# Shaping a minibinder against a nucleotidyltransferase domain protein

Our target was a polymerase beta nucleotidyltransferase domain-containing protein from Oscillospiraceae, possibly just one domain of the full protein.

Target sequence: MDKNEVLSLAKKYAADVRESLNVQSVILYGSQAKGNPTENSDIDIAVIVDDVSGDYLDSVALLWKLSRKVNADIEPILLTAADSDSGFLHTVRETGIAV

The site combined a helical surface with neighboring strands and loops, and facing it was a minibinder of 78 residues.

Starting binder: HPKTKEEFYEEFKANAEKMIKRAKKEGKVSAKKADGLFELLDQFLDNLKRLIKSPLSPKGFEKKADRKMAILEELINM

Here is the predicted structure of the unmutated complex.
């Protein structure tokens, strides 16, 4: 799967997520964003919200449910504004591709 | 002999179900939270079923399942 196909899937996924959650941003990260994927690499997507308006667990389950409709290689994570001081969120924002 | 992707799938399913049921019985999670964890488990099982048909090796599949088990464990301990 080439980078243009990955970006298309990530954008489709981001659109589906935005219909279901109030998101700050959706970011493709990891090897796909860095340009060094292997044949079996995940499509790593960070979904960043200011606050979880409903149950956190329900939101995580919804992200996985939406990924199934797009591509099984999509691996979503849910990050909140409380993660803003974490090194991981900082890395995702610096190295990822906003979709 | 090494395990197949299907054997890792069944092991993951059994272990995840036991972990959630135990957490509920021990009062570590509410009935509502346990229901949400089972819903998430259903999504994980569906994803893993699709990955059985993928070119992943059994070891690669095991890593995917282990990652999902770690997510469930983290959520139980929240």

On the target, Y56, L57, V60, A61 and W64 formed a hydrophobic stretch, followed by the basic K65 and R68. The target's loops and strands supplied N40, A72 and several acidic residues, including D42 and E75. The binder met them mainly with its second and third helices.

Every gain, loss or lack of change described here was estimated by computation, as was every structure, and none was measured. Each mutation was made in the binder, on the best design so far, and judged against that design.

## 1. L37M

We begin on the binder's second helix, where L37M replaced a leucine that rested against target L57. The mutation was predicted to weaken binding. Methionine still reached L57, so the contacts offered little explanation, though branched leucine may have fitted more snugly than a flexible chain.

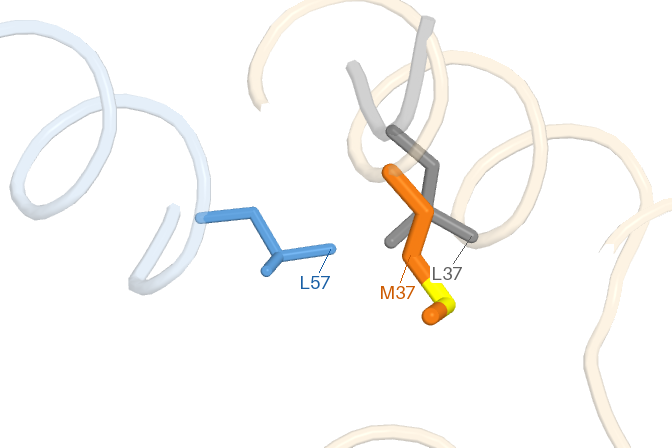
L37M beside target L57, with the old side chain in gray, the new one in orange and the target's residues in blue. The close-ups each come from a single predicted structure, whose polar contacts are dashed; a bond that most other predictions lack is treated as absent in the text.

## 2. L40M

One turn along, L40M changed a leucine nestled among target V60, A61 and W64. Predicted binding weakened sharply, and the binder could no longer be placed reliably on the target. Methionine is also hydrophobic, which suggested that shape mattered here as well as greasiness.

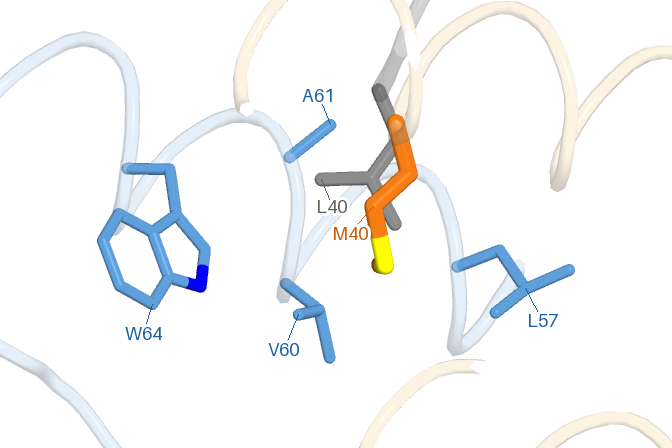
L40M with target L57, V60, A61 and W64.

## 3. K32R

Earlier in the same helix, K32R exchanged a lysine that only grazed target D55. Binding was predicted to stay about the same. Arginine found no lasting partner, so this position probably lay outside the working interface, and the lysine stayed.

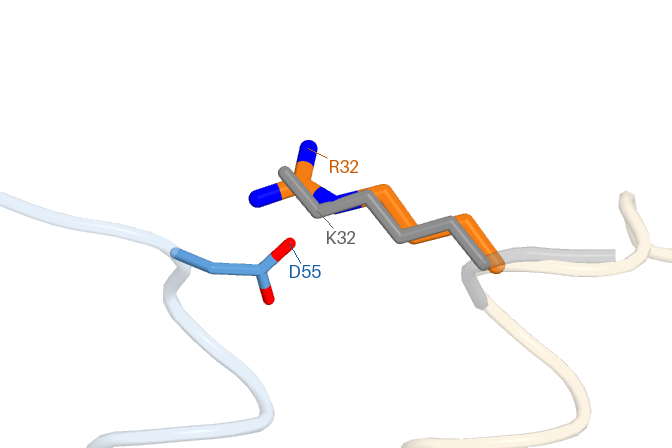
K32R near target D55.

## 4. L40I

Back at position 40, L40I put an isomer in place of the leucine touching target V60, A61 and W64. This left predicted binding essentially unchanged and was not kept. Isoleucine lay against target L57, V60 and A61, while binder Q43 picked up contact with W64. Taken with the methionine mutant, this hinted that the patch suited compact, branched side chains.

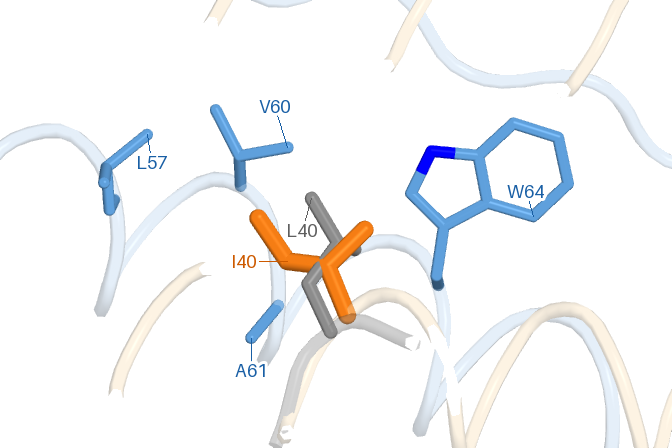
L40I with target L57, V60, A61 and W64.

## 5. N47V

Farther along the second helix, N47V removed an asparagine that hydrogen-bonded to the backbone of target A72. The swap was predicted to diminish binding. Valine still touched A72, but its side chain cannot form hydrogen bonds, and that loss was a likely cost.

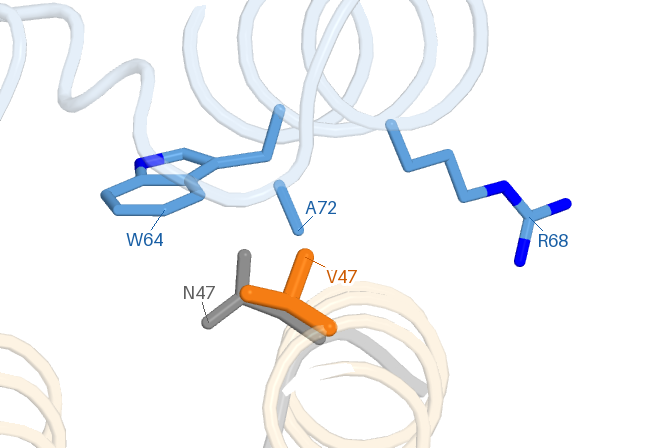
N47V with target W64, R68 and A72.

## 6. F44H

F44H traded one ring for another, at a second-helix phenylalanine that leaned on target W64. It was predicted to weaken binding severely, and no dependable arrangement of the complex emerged. Histidine is smaller and more polar, and presumably made a poor partner for the broad tryptophan ring.

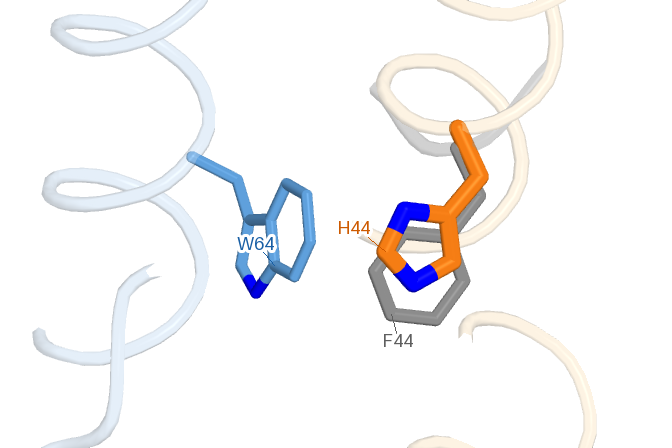
F44H beside target W64.

## 7. G36I

G36I added a side chain where a second-helix glycine just brushed target L57. Here the prediction was greatly diminished binding, with no trustworthy placement of the binder. A plausible reading is that the helix passed too close to the target to accommodate isoleucine.

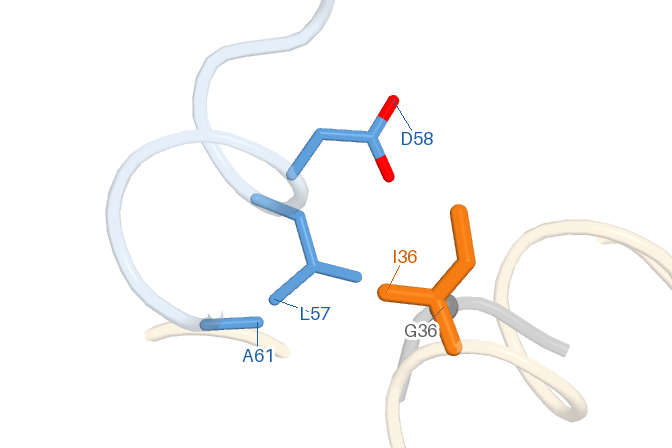
G36I with target L57, D58 and A61.

## 8. R50Y

Now consider R50Y, also on the second helix. The arginine lay against target R68 and hydrogen-bonded to its backbone, bringing two positive charges close together. The mutation had little predicted effect on binding and was set aside. Tyrosine settled against target R68 and A72, so relief from repulsion may have been offset by the lost hydrogen bond or the bulk of the ring.

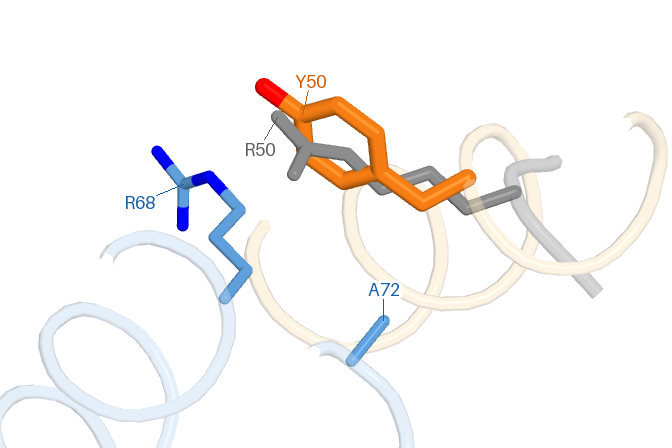
R50Y with target R68 and A72.

## 9. R50A

R50A cut that same arginine, with its backbone bond and close approach to target R68, down to a methyl group. This was predicted to strengthen binding. Alanine made only glancing contact with target A72. Since tyrosine had also removed the charge, the benefit probably came from being small as well as neutral. The mutant became the best design so far.

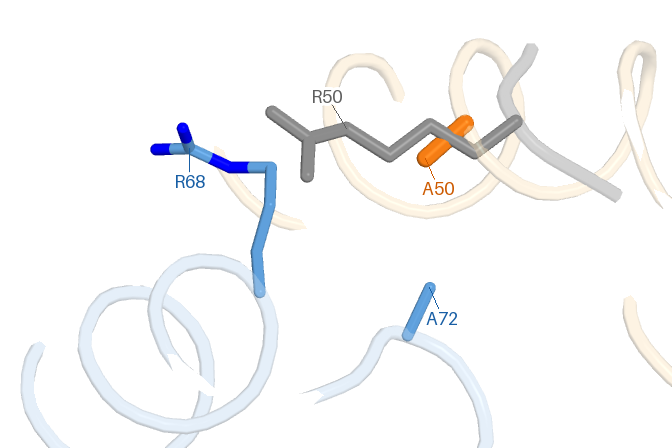
R50A with target R68 and A72.

## 10. R67K

With A50 in place, we move to the binder's third helix, where R67K replaced an arginine that now only skimmed target E75. Predicted binding held steady. Lysine formed salt bridges with target D42 and E75, but exposed charge pairs may gain little over their interactions with water. Arginine was retained.

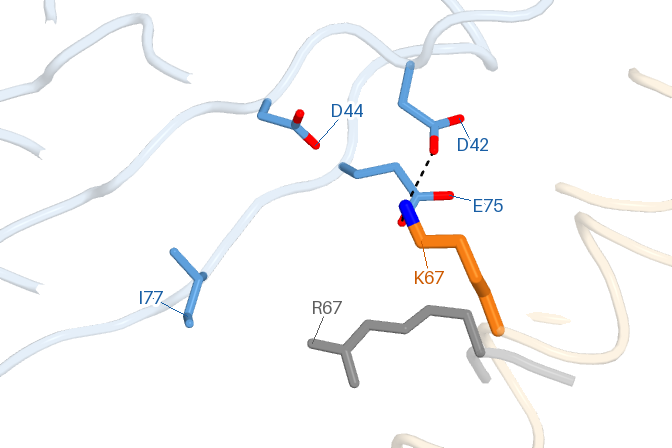
R67K with target D42, D44, E75 and I77.

## 11. I71L

I71L moved the branch point of a third-helix side chain at the fringe of target W64. The mutant was predicted to bind about as well as before. Leucine's contact with W64 was just as faint, which likely explained the indifference, and isoleucine stayed.

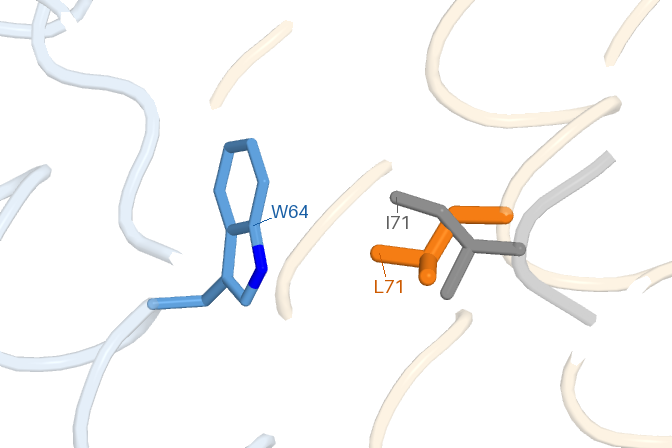
I71L near target W64.

## 12. N47L

N47L returned to the asparagine that, in the best design so far, touched target W64 and bonded to the backbone of target A72. The mutation was predicted to diminish binding substantially. Leucine pressed against target W64, R68 and A72. Elsewhere, binder R67 gained contact with target E75, and binder Q43 lost target A61. The added packing apparently could not replace a small polar group beside the target's backbone.

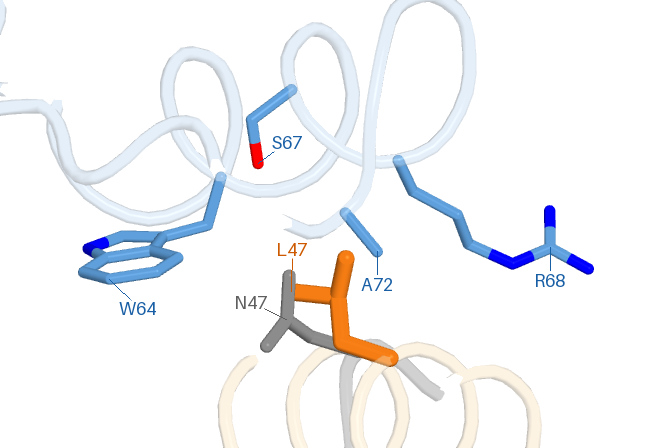
N47L with target W64, S67, R68 and A72.

## 13. K68I

On the third helix, K68I replaced a lysine lying along target W64. No appreciable change in binding was predicted. Isoleucine kept that contact, suggesting that its hydrocarbon could stand in for the lysine's stem. The mutation was not carried forward.

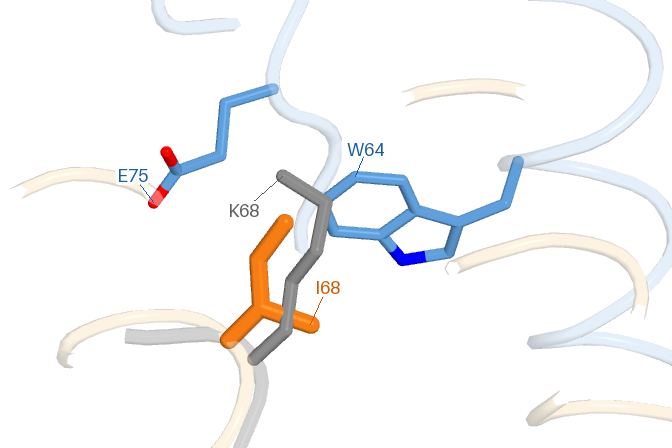
K68I with target W64 and E75.

## 14. N47Q

N47Q kept the amide that sat by target W64 and bonded to the A72 backbone, but put it on a chain one carbon longer. That was predicted to weaken binding drastically, and the complex had no reliable modelled arrangement. The amide probably had to sit at just the distance that asparagine provided.

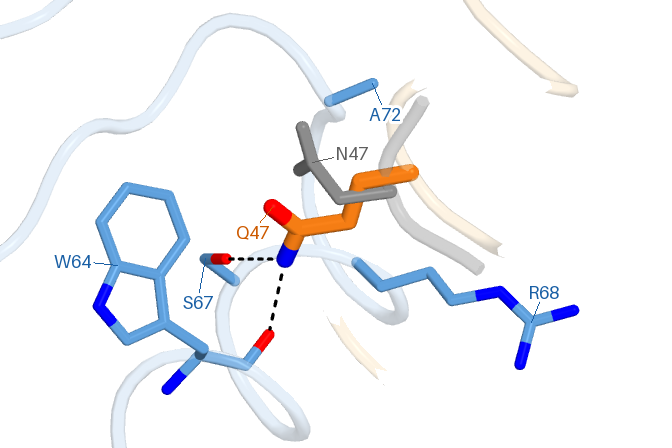
N47Q with target W64, S67, R68 and A72.

## 15. N47H

N47H substituted a polar ring for the same asparagine, beside target W64 and the A72 backbone. Binding was predicted to diminish. Yet histidine hydrogen-bonded to the target backbone at W64, R68 and A72, bonded to target S67, and nestled against these residues too. Meanwhile, binder D46 lost its salt bridge to target R68. Fitting the larger ring may have disturbed its surroundings, so keeping the bond to A72 was apparently not sufficient.

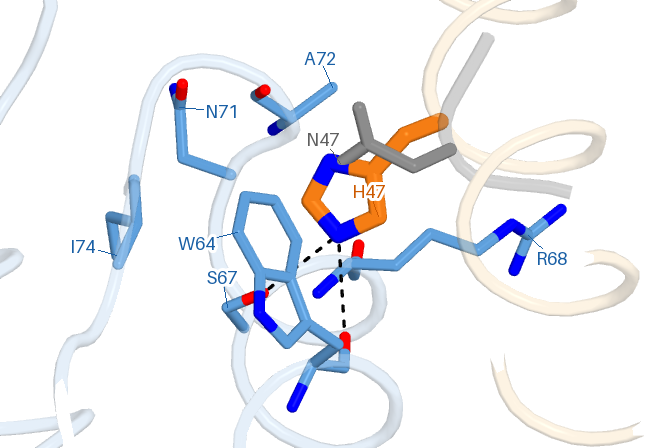
N47H with target W64, S67, R68, N71, A72 and I74.

## 16. E74R

E74R reversed the charge of a third-helix glutamate that had no stable contact with the target. The reversal was predicted to boost binding. Arginine had no regular partner either, and the salt bridge from binder D46 to target R68 disappeared, so the contacts did not explain the gain. Longer-range electrostatics or an effect on the binder's own helix were possibilities. E74R joined R50A in the best design so far.

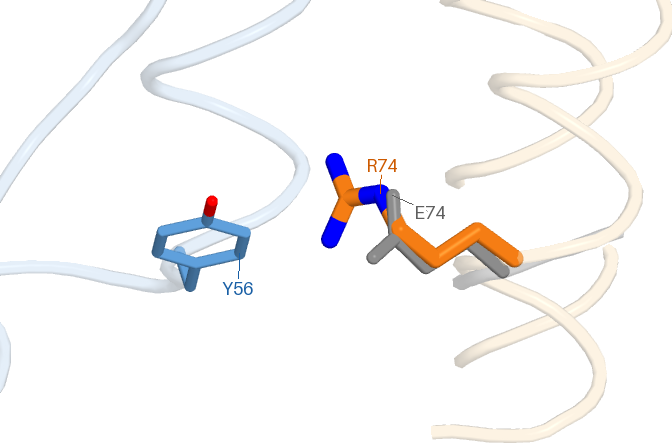
E74R with target Y56.

## 17. K64R

Also on the third helix, K64R changed a lysine that bonded to the backbone of target N40 and formed a salt bridge with target D42. Predicted binding strengthened. Arginine hydrogen-bonded to the backbones of target N40 and S41, rested on D42 and formed a salt bridge with target D73. Its broad guanidinium group probably linked these loops in a way that lysine's single amine could not. This mutation was carried forward too.

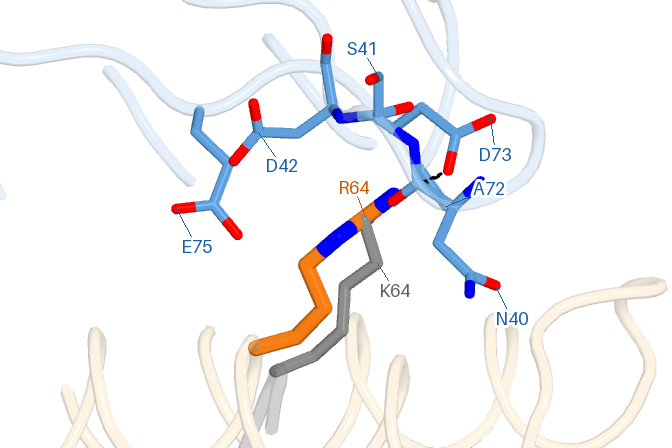
K64R with target N40, S41, D42, A72, D73 and E75.

## 18. K68R

K68R made the same exchange one turn away, where the lysine now both touched target W64 and paired with target E75. The predicted effect on binding was neutral. Arginine reproduced both interactions and seemed to add nothing, so the lysine remained.

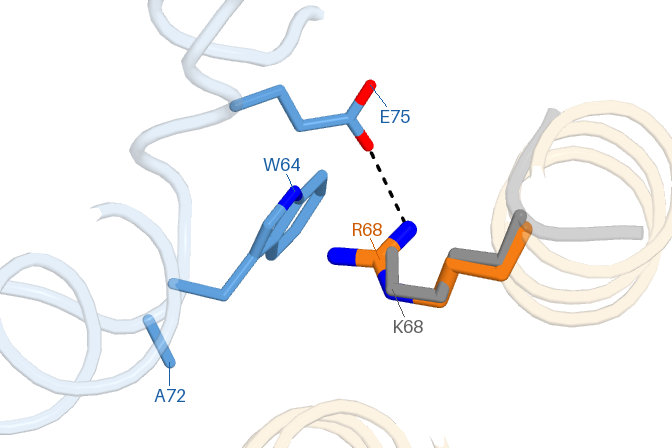
K68R with target W64, A72 and E75.

## 19. L56F

In the loop between the binder's second and third helices, L56F enlarged a leucine that sat against target N40. This mutation was predicted to weaken binding and was dropped. Phenylalanine still met N40, leaving the cause unclear, although a rigid ring may have fitted this polar edge less comfortably.

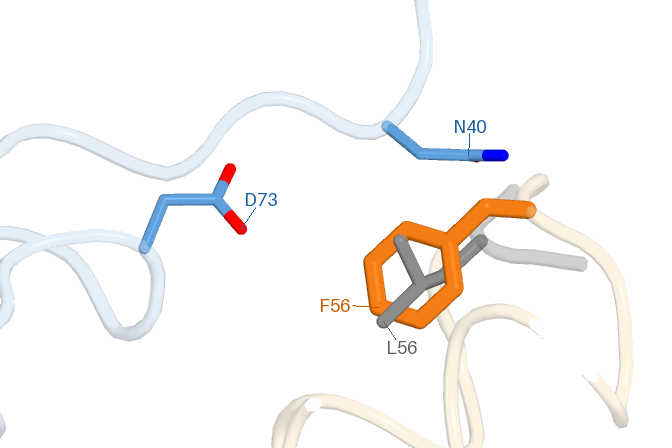
L56F with target N40 and D73.

## The best design and what this target wanted

The best design overall carried R50A, K64R and E74R, which together were predicted to strengthen binding greatly over the start. Its interface was modelled with confidence.

Final binder: HPKTKEEFYEEFKANAEKMIKRAKKEGKVSAKKADGLFELLDQFLDNLKALIKSPLSPKGFEKRADRKMAILERLINM

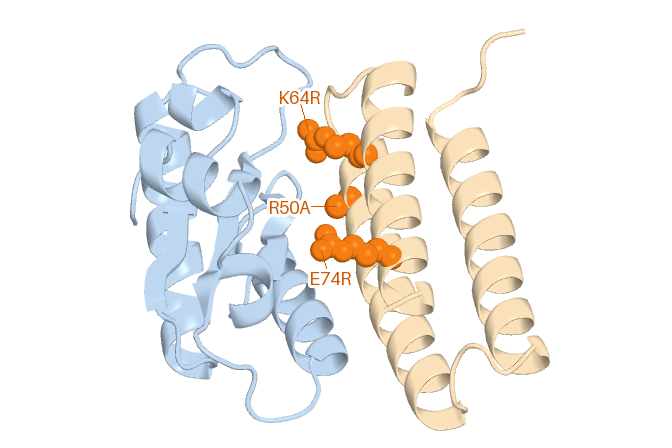
The whole final complex, with the target in pale blue, the binder in pale orange and the side chains that differ from the start as orange spheres.

So what did the predictions favor? First came well-fitted hydrophobic side chains along the target's helical surface: leucine at binder position 37 against L57, leucine or isoleucine at 40 against V60 and A61, and phenylalanine at 44 against W64. Binder L75 and M78 covered target Y56, though neither was varied. At binder position 47, they favored asparagine, bonded to the backbone of target A72, over every replacement tried.

They also favored positive charge facing the target's acidic loops and strands, especially arginine at binder position 64. Position 67 accepted lysine or arginine, and 68 accepted isoleucine as well. Alanine did best at binder position 50, near target R68, and arginine helped at 74 without a steady contact.

The changes to avoid in the binder, by these predictions, were methionine at 37 or 40, histidine at 44, a bulky residue in place of G36, phenylalanine at 56, and replacing N47, even with a side chain that touched more of the target.